Reshaping a minibinder against a PIN family toxin

The surface covered by this binder was mostly helical. It had a hydrophobic stretch of leucines and a methionine, a loop rich in proline and glycine on one side, and a rim of acidic residues and glutamines on the other. It belonged to a PIN family toxin from a Bacillota toxin-antitoxin system, and the sequence used may be one domain of that protein.

The target sequence: MFAVIDTNILVSALWSPGGPPAQILGLVLQGTVRPCYDYRIMEEYRDVLNRPKFKFPSWMVNDLLEQIEAVGVNVMPEPLEIPFDDESDKKFLEVARYCSAPLVTGNRKHFPPDEPLVLLASEFLANYFK

The starting design, a 93-residue minibinder: SLPALRVELKEAQEKYKEVAGEFKEFKKQAKKHPDPEKDHEMARYVHLVIIYIILLLPKIARTNGGKLKKEDQEILKKYQNLYNEAVDYMASR

The predicted pose of the binder on its target:
Amino acid sequence: MFAVIDTNILVSALWSPGGPPAQILGLVLQGTVRPCYDYRIMEEYRDVLNRPKFKFPSWMVNDLLEQIEAVGVNVMPEPLEIPFDDESDKKFLEVARYCSAPLVTGNRKHFPPDEPLVLLASEFLANYFK
Amino acid sequence: SLPALRVELKEAQEKYKEVAGEFKEFKKQAKKHPDPEKDHEMARYVHLVIIYIILLLPKIARTNGGKLKKEDQEILKKYQNLYNEAVDYMASR
């Protein structure tokens, strides 16, 4: 199935093996969940996951992003005209709406409160995987 | 290159054995002297090594014309199972 994955899900999944973000990453690595992304989302993944404070090995980050590219779907969404508190978050919802796919996030308040596509990691798993 | 990826896979599996063994011994000692921060750190490191191994196998397949040998499929399944076990262990804590 397709999903848009907020960067904070990848960070949480790599930082800690316990919890819904790590379960979602496992589904991505198995090919059960296929990420939808665009070039801006991929560039954010690369920028954030390589930040020194996380100490993720850069070669592992590169391999993860190559796998996301290999199993995922690269799209070119239409812009949204809605205001965001952080305009950099808009791209995730743009891709999610374009793909008609859930957007999985660690923090719902980054997105419009009434957006039905936006799910916490636990909500995504409950809705689609038990 | 494919030979280099084979070396990386072998080394990564040896690293897994080392760190998983260290974590197992740490957990025995931690029953008497709990150290939740070190437990989390060691579990995270084991988790990252498992992820690395899982990512090497599709990279090998892409380098080898999109094919994964039967032996490599068995390795991938082994580490996918170990990934799920690590997630379940941490979820139970």

The binder's second helix supplied most of the interface, and its third helix covered an adjoining strip. Each mutant was built on the best design so far and compared with it. All structures and binding outcomes here were computed, not measured.

The first mutant changed binder histidine 47 to leucine and tyrosine 83 to phenylalanine. His47, on the second helix, had hydrogen bonded to the backbone of target Ala13 and rested on Pro17. Tyr83, on the third, had lain against target Ala22 and Gly26 and hydrogen bonded to the Ala22 backbone. Computed against the starting design, the pair came out flat for binding and was not kept. Both new side chains preserved the packing without the hydrogen bonds, which suggested that covering these spots mattered more than bonding to them.

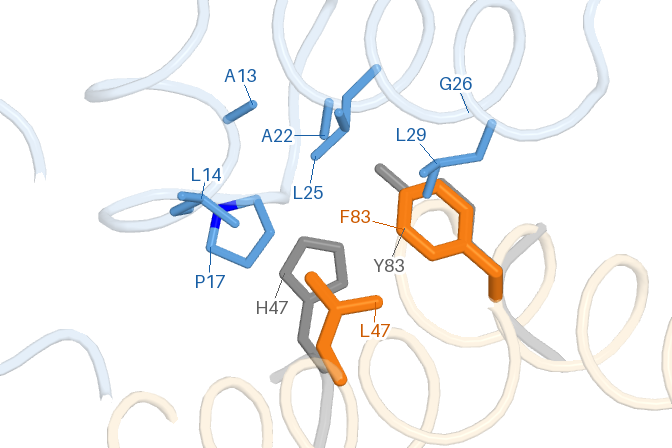
Histidine 47 to leucine and tyrosine 83 to phenylalanine, with old side chains in gray, new ones in orange, and target residues including Ala13, Pro17, Ala22 and Gly26 in blue. Throughout, dashed lines are the polar contacts of just the one model drawn; the text goes by what most predictions agree on, which may be fewer bonds.

Next came tyrosine 83 to asparagine alone, putting a short polar side chain where the ring had covered target Ala22 and Gly26. It hurt predicted binding badly. The binder could not be placed reliably, so there were no new contacts to read. Alanine and glycine leave a helix surface fairly flat, and a broad ring probably covered it in a way asparagine could not.

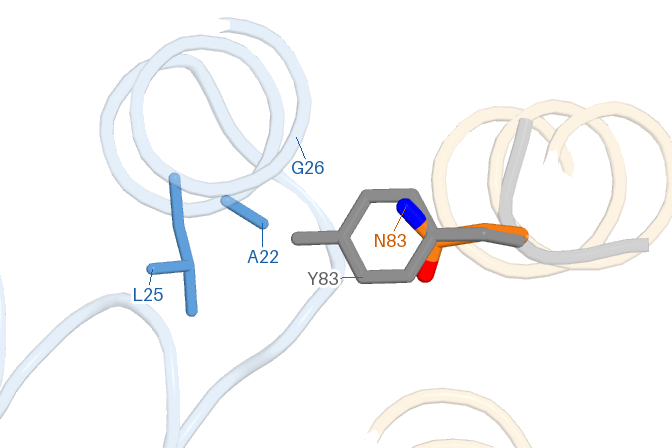
Tyrosine 83 to asparagine, beside target Ala22, Leu25 and Gly26.

Histidine 40 to phenylalanine and proline 58 to leucine arrived together on the binder's second helix. His40 had only grazed target Trp15 and Ser16, while Pro58 had sat against target Gln67. The pair made for a far better predicted binder and became the best design so far. Phe40 settled onto Trp15 and Ser16, and Leu58 reached target Leu29 as well as Gln67. Added hydrophobic contact may have helped, as may removing a proline from a helix, but this mutant could not apportion the credit.

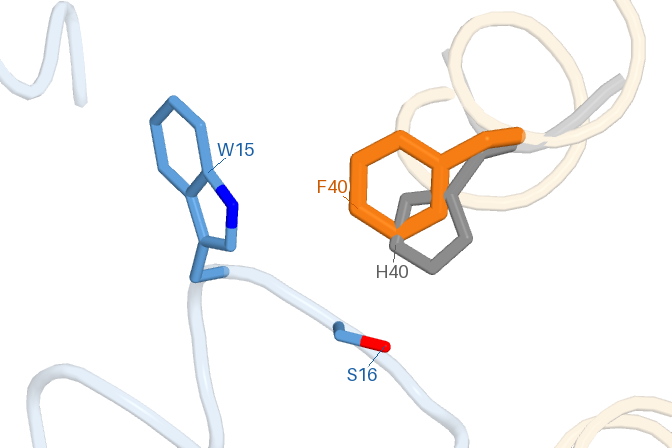
Histidine 40 to phenylalanine, beside target Trp15 and Ser16.

Aspartate 39 to glutamate lengthened a second-helix residue that had no consistent contact with the target. The binder's modelled hold tightened, and the replacement was carried forward. Glu39 made no lasting contact either, although binder Phe40 and Val87 now reached target Pro17, and binder Gln80 met target Gln30. The effect was presumably indirect, perhaps because glutamate favors a helix more than aspartate does.

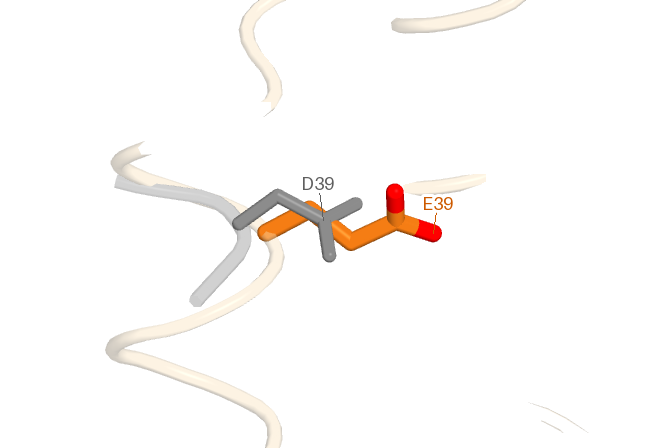
Aspartate 39 to glutamate, with no target residue near enough to draw.

Another second-helix pair changed arginine 44 to glycine and isoleucine 51 to glutamine. Arg44 had leaned on target Trp15 and hydrogen bonded to its backbone, and Ile51 had touched target Met60. With both introduced, predicted affinity fell sharply, and no dependable bound arrangement emerged. Glycine removes a side chain and can loosen a helix, while glutamine brings a polar group to a greasy patch. Either could have been responsible.

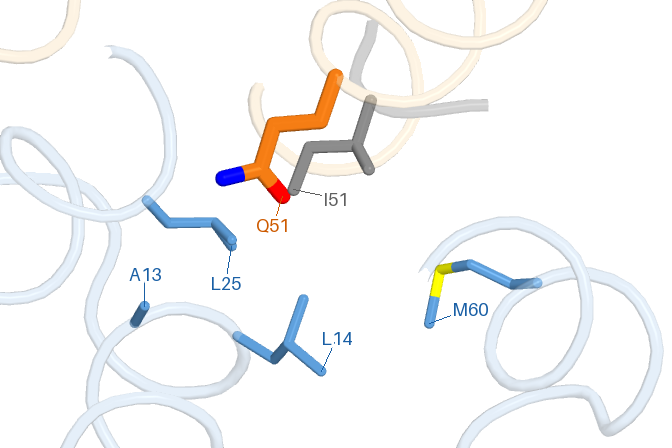
Isoleucine 51 to glutamine, near target Ala13, Leu14, Leu25 and Met60.

Glutamate 11 to asparagine altered the binder's first helix, at a position away from the interface. The model left binding about as it was, and the replacement was dropped. Asn11 also stayed clear of the target, which probably explained the indifference.

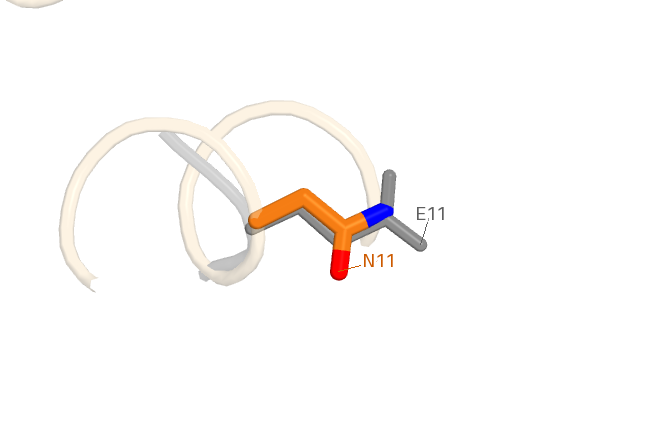
Glutamate 11 to asparagine, with no target residue within drawing range.

Alanine 43 to threonine enlarged a second-helix residue that had just brushed target Pro17. The computed result was level with the best design so far, so alanine stayed. Thr43 made fuller contact with Pro17, but binder Phe40 lost its own contact there. With other contacts also coming and going, this looked like an even trade.

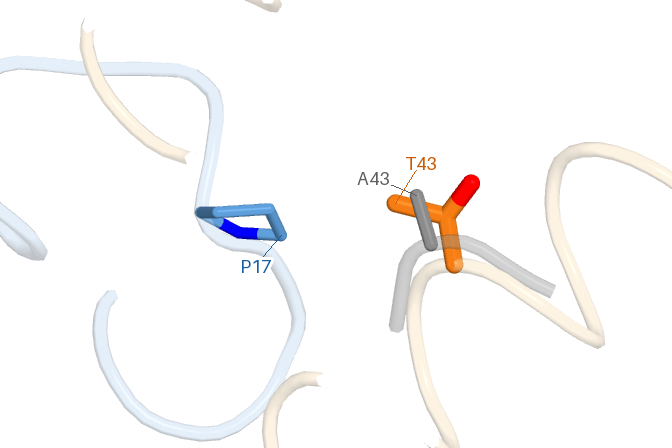
Alanine 43 to threonine, beside target Pro17.

The next mutant combined binder leucine 55 to phenylalanine with tyrosine 83 to glutamine. Leu55, on the second helix, had nestled among target Leu29, Asp63, Leu64 and Gln67, while Tyr83 had covered target Ala22 and Gly26. The pair did heavy damage to predicted binding and left the binder's position uncertain. Phenylalanine may have crowded the leucine's site, but given the earlier asparagine result, losing the ring at 83 could have been enough.

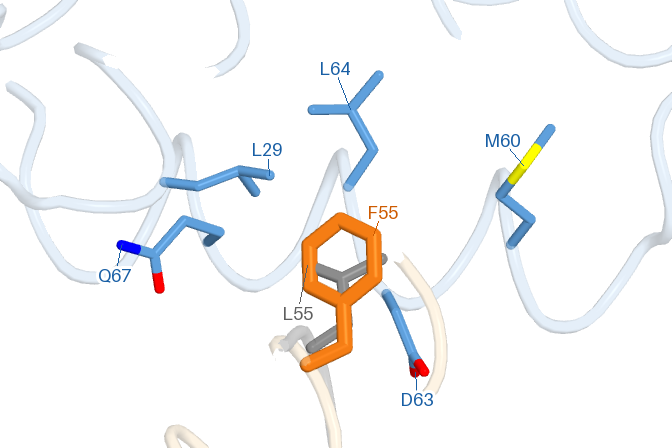
Leucine 55 to phenylalanine, among target Leu29, Met60, Asp63, Leu64 and Gln67.

Lysine 59 to glycine removed a second-helix side chain that had formed salt bridges with target Asp63 and Glu66. It made for an essentially unchanged binder in the prediction and was not adopted. Gly59 offered no stable contact in their place. Exposed salt bridges compete with water and often contribute little, which may have been the case here.

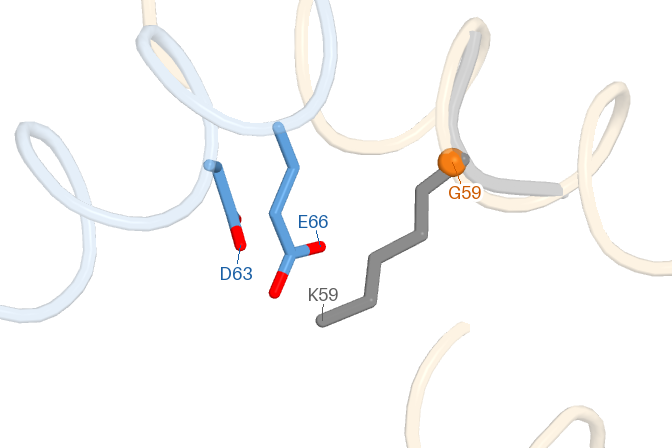
Lysine 59 to glycine, opposite target Asp63 and Glu66.

Leucine 58 to isoleucine changed the shape, but not the size, of the binder side chain lying against target Gln67. The modelled hold on the target loosened greatly. Ile58 still touched Gln67, but binder Leu48, Gln80 and Val87 lost contact with target Met60, Gln30 and Ala22, respectively. Isoleucine branches closer to the backbone than leucine, and that may have shifted how both helices sat on the target.

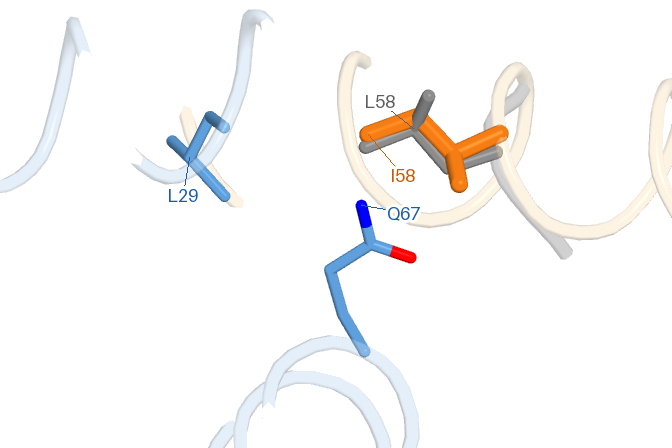
Leucine 58 to isoleucine, beside target Leu29 and Gln67.

Alanine 43 to glutamate was then paired with tyrosine 83 to asparagine. Binder Ala43 had skimmed target Pro17, and Tyr83 had spanned target Ala22 and Gly26. With these introduced, computed affinity dropped steeply. Glu43 rested on Pro17, but Asn83 scarcely reached Gly26, and binder Arg44 and His47 lost their hydrogen bonds to the target backbone. Asparagine at 83 had already been very costly alone, so this said little about the glutamate.

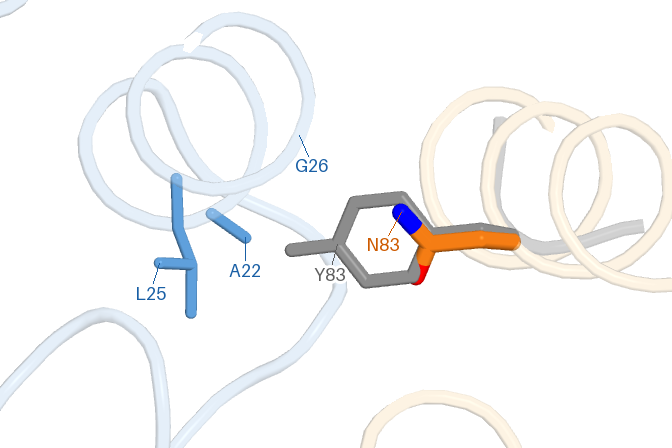
Tyrosine 83 to asparagine, shown with target Ala22, Leu25 and Gly26.

Glutamine 80 to isoleucine put a hydrophobic residue where the third helix met target Gln30. It was expected to leave binding much the same and was set aside. Ile80 kept the Gln30 contact, and binder Arg62 picked up one with target Ala70. This position seemed to accept polar and nonpolar side chains alike.

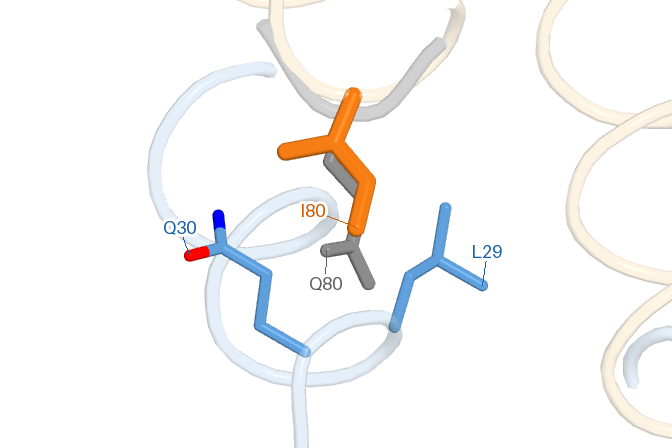
Glutamine 80 to isoleucine, near target Leu29 and Gln30.

Leucine 58 to glutamine came with tyrosine 83 to leucine. In the binder, Leu58 had touched target Gln67, and Tyr83 had lain over target Ala22 and Gly26. Against the best design so far, the computed outcome was strongly negative. Gln58 kept the Gln67 contact and hydrogen bonded to the backbone of target Leu29, but Leu83 only grazed Gly26 and Leu29. Binder His47 also lost its bond to target Ala13, and Ile51 its contact with target Met60. Leucine appeared to be a poor substitute for the ring, though either replacement could have caused the decline.

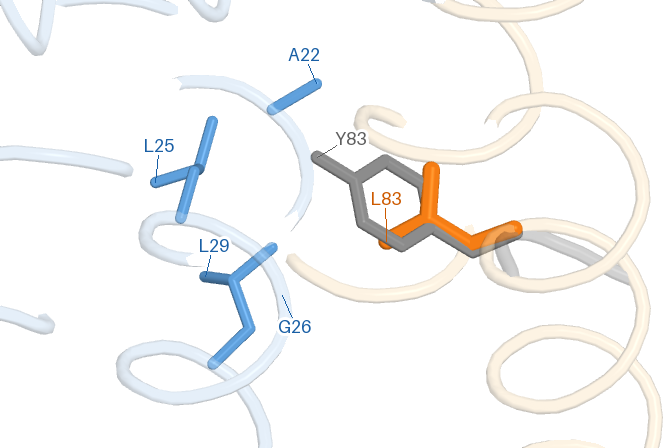
Tyrosine 83 to leucine, beside target Ala22, Leu25, Gly26 and Leu29.

Then there was arginine 62 to methionine, on the second helix. Arg62 had made a salt bridge with target Glu66 and a hydrogen bond to Gln67. The replacement hurt predicted binding. Met62 lost those interactions and made only glancing contact with target Gln67 and Ala70. Unlike nearby Lys59, this arginine seemed to gain something useful from the target's polar rim.

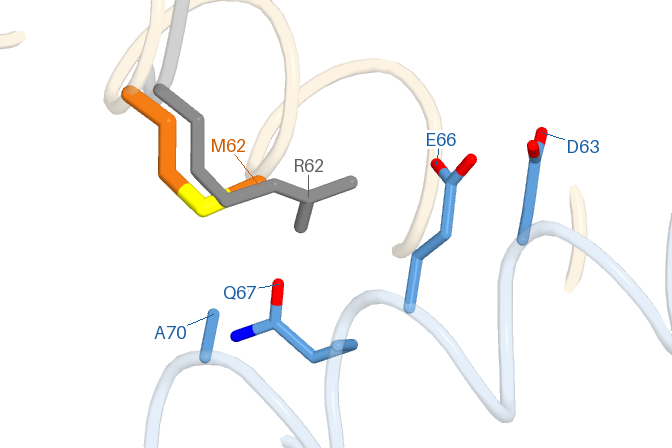
Arginine 62 to methionine, facing target Asp63, Glu66, Gln67 and Ala70.

Valine 87 to tryptophan placed a large ring on the third helix, where valine had fitted against target Pro17 and Ala22. It made for a worse predicted binder. Trp87 reached target Gly18, Gly19 and Gln23 and hydrogen bonded to the Gly19 backbone, but binder Phe40, Ile51 and Gln80 lost contact with target Pro17, Met60 and Gln30, respectively. The bulk probably won local contacts at the expense of the overall fit.

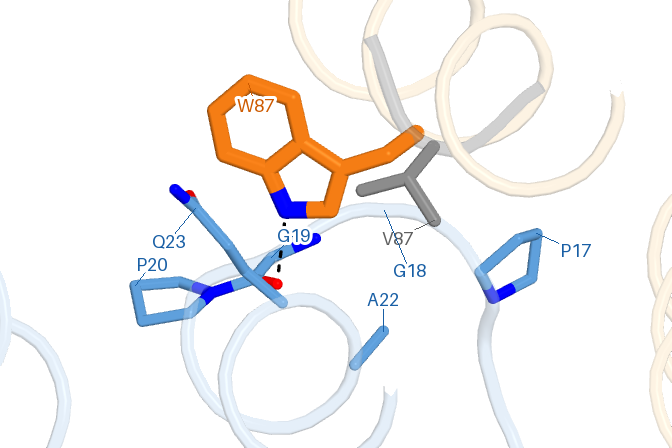
Valine 87 to tryptophan, near target residues including Pro17, Gly18, Gly19 and Gln23.

Alanine 86 to glutamate added a charge at a third-helix position with no persistent target contact. The binder's predicted hold tightened, and this became the best design so far. Glu86 did not engage the target either, and binder Gln80 lost its contact with target Gln30. The contacts did not explain the gain.

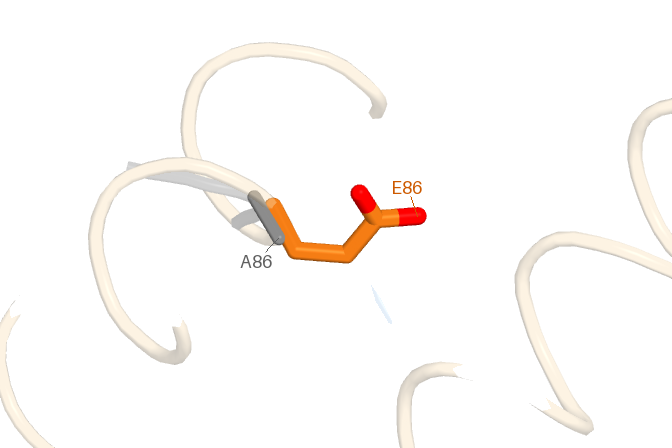
Alanine 86 to glutamate, with no target residue close enough to show.

Phenylalanine 40 to isoleucine removed the binder ring that had lain against target Trp15, Ser16 and Pro17. Predicted affinity held about steady, and phenylalanine was retained. Ile40 made no consistent target contact, so the ring's packing appeared dispensable by this stage. That hinted that proline 58 to leucine had mattered more in the earlier pair, although it was never tested alone.

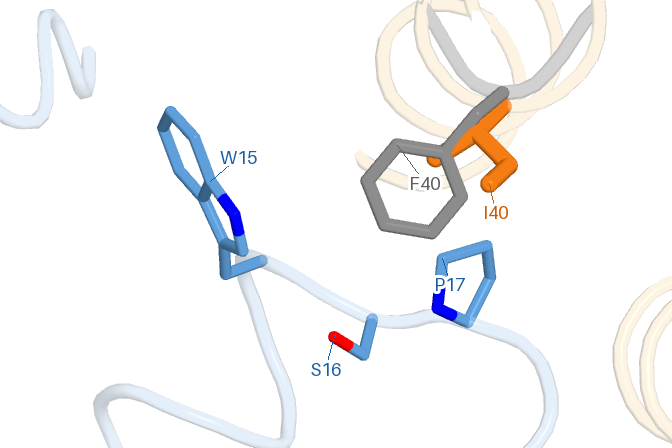
Phenylalanine 40 to isoleucine, beside target Trp15, Ser16 and Pro17.

The best design overall carried aspartate 39 to glutamate, histidine 40 to phenylalanine, proline 58 to leucine and alanine 86 to glutamate. It was predicted to bind far better than the starting design, with a confidently modelled interface.

Its sequence: SLPALRVELKEAQEKYKEVAGEFKEFKKQAKKHPDPEKEFEMARYVHLVIIYIILLLLKIARTNGGKLKKEDQEILKKYQNLYNEEVDYMASR

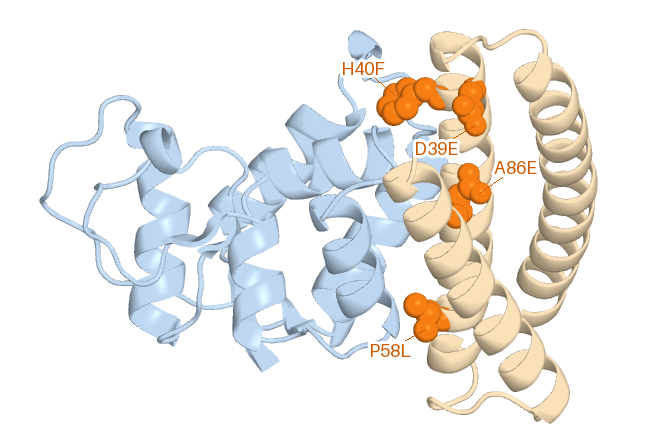
The whole final complex, with the target in pale blue, the binder in pale orange, and side chains that differ from the start as orange spheres.

The predictions favored a binder that laid a hydrophobic helix face over target Leu14, Leu29, Trp59, Met60 and Leu64. Binder Leu48, Ile51, Tyr52, Ile54 and Leu55 provided that face, though none was replaced on its own. The clearest preferences lay beside it. Binder position 58, against target Gln67, did far better with leucine than with isoleucine. Position 83 favored an aromatic ring over target Ala22 and Gly26, with the tyrosine hydroxyl apparently optional. Arginine at 62 suited target Glu66 and Gln67, and compact valine at 87 suited target Pro17 and Ala22. Glutamates at binder positions 39 and 86 were favored without steady contact, while positions 11, 40, 43, 47, 59 and 80 each tolerated a replacement.

The predictions argued against losing the ring at binder position 83, branching near the backbone at 58, giving up the polar contacts at 62, or putting a bulky ring at 87. They also disfavored glycine at 44 combined with glutamine at 51. A new hydrogen bond did not rescue mutants that lost packing elsewhere, so the modelled preference was for side chains that let both helices stay seated on the target.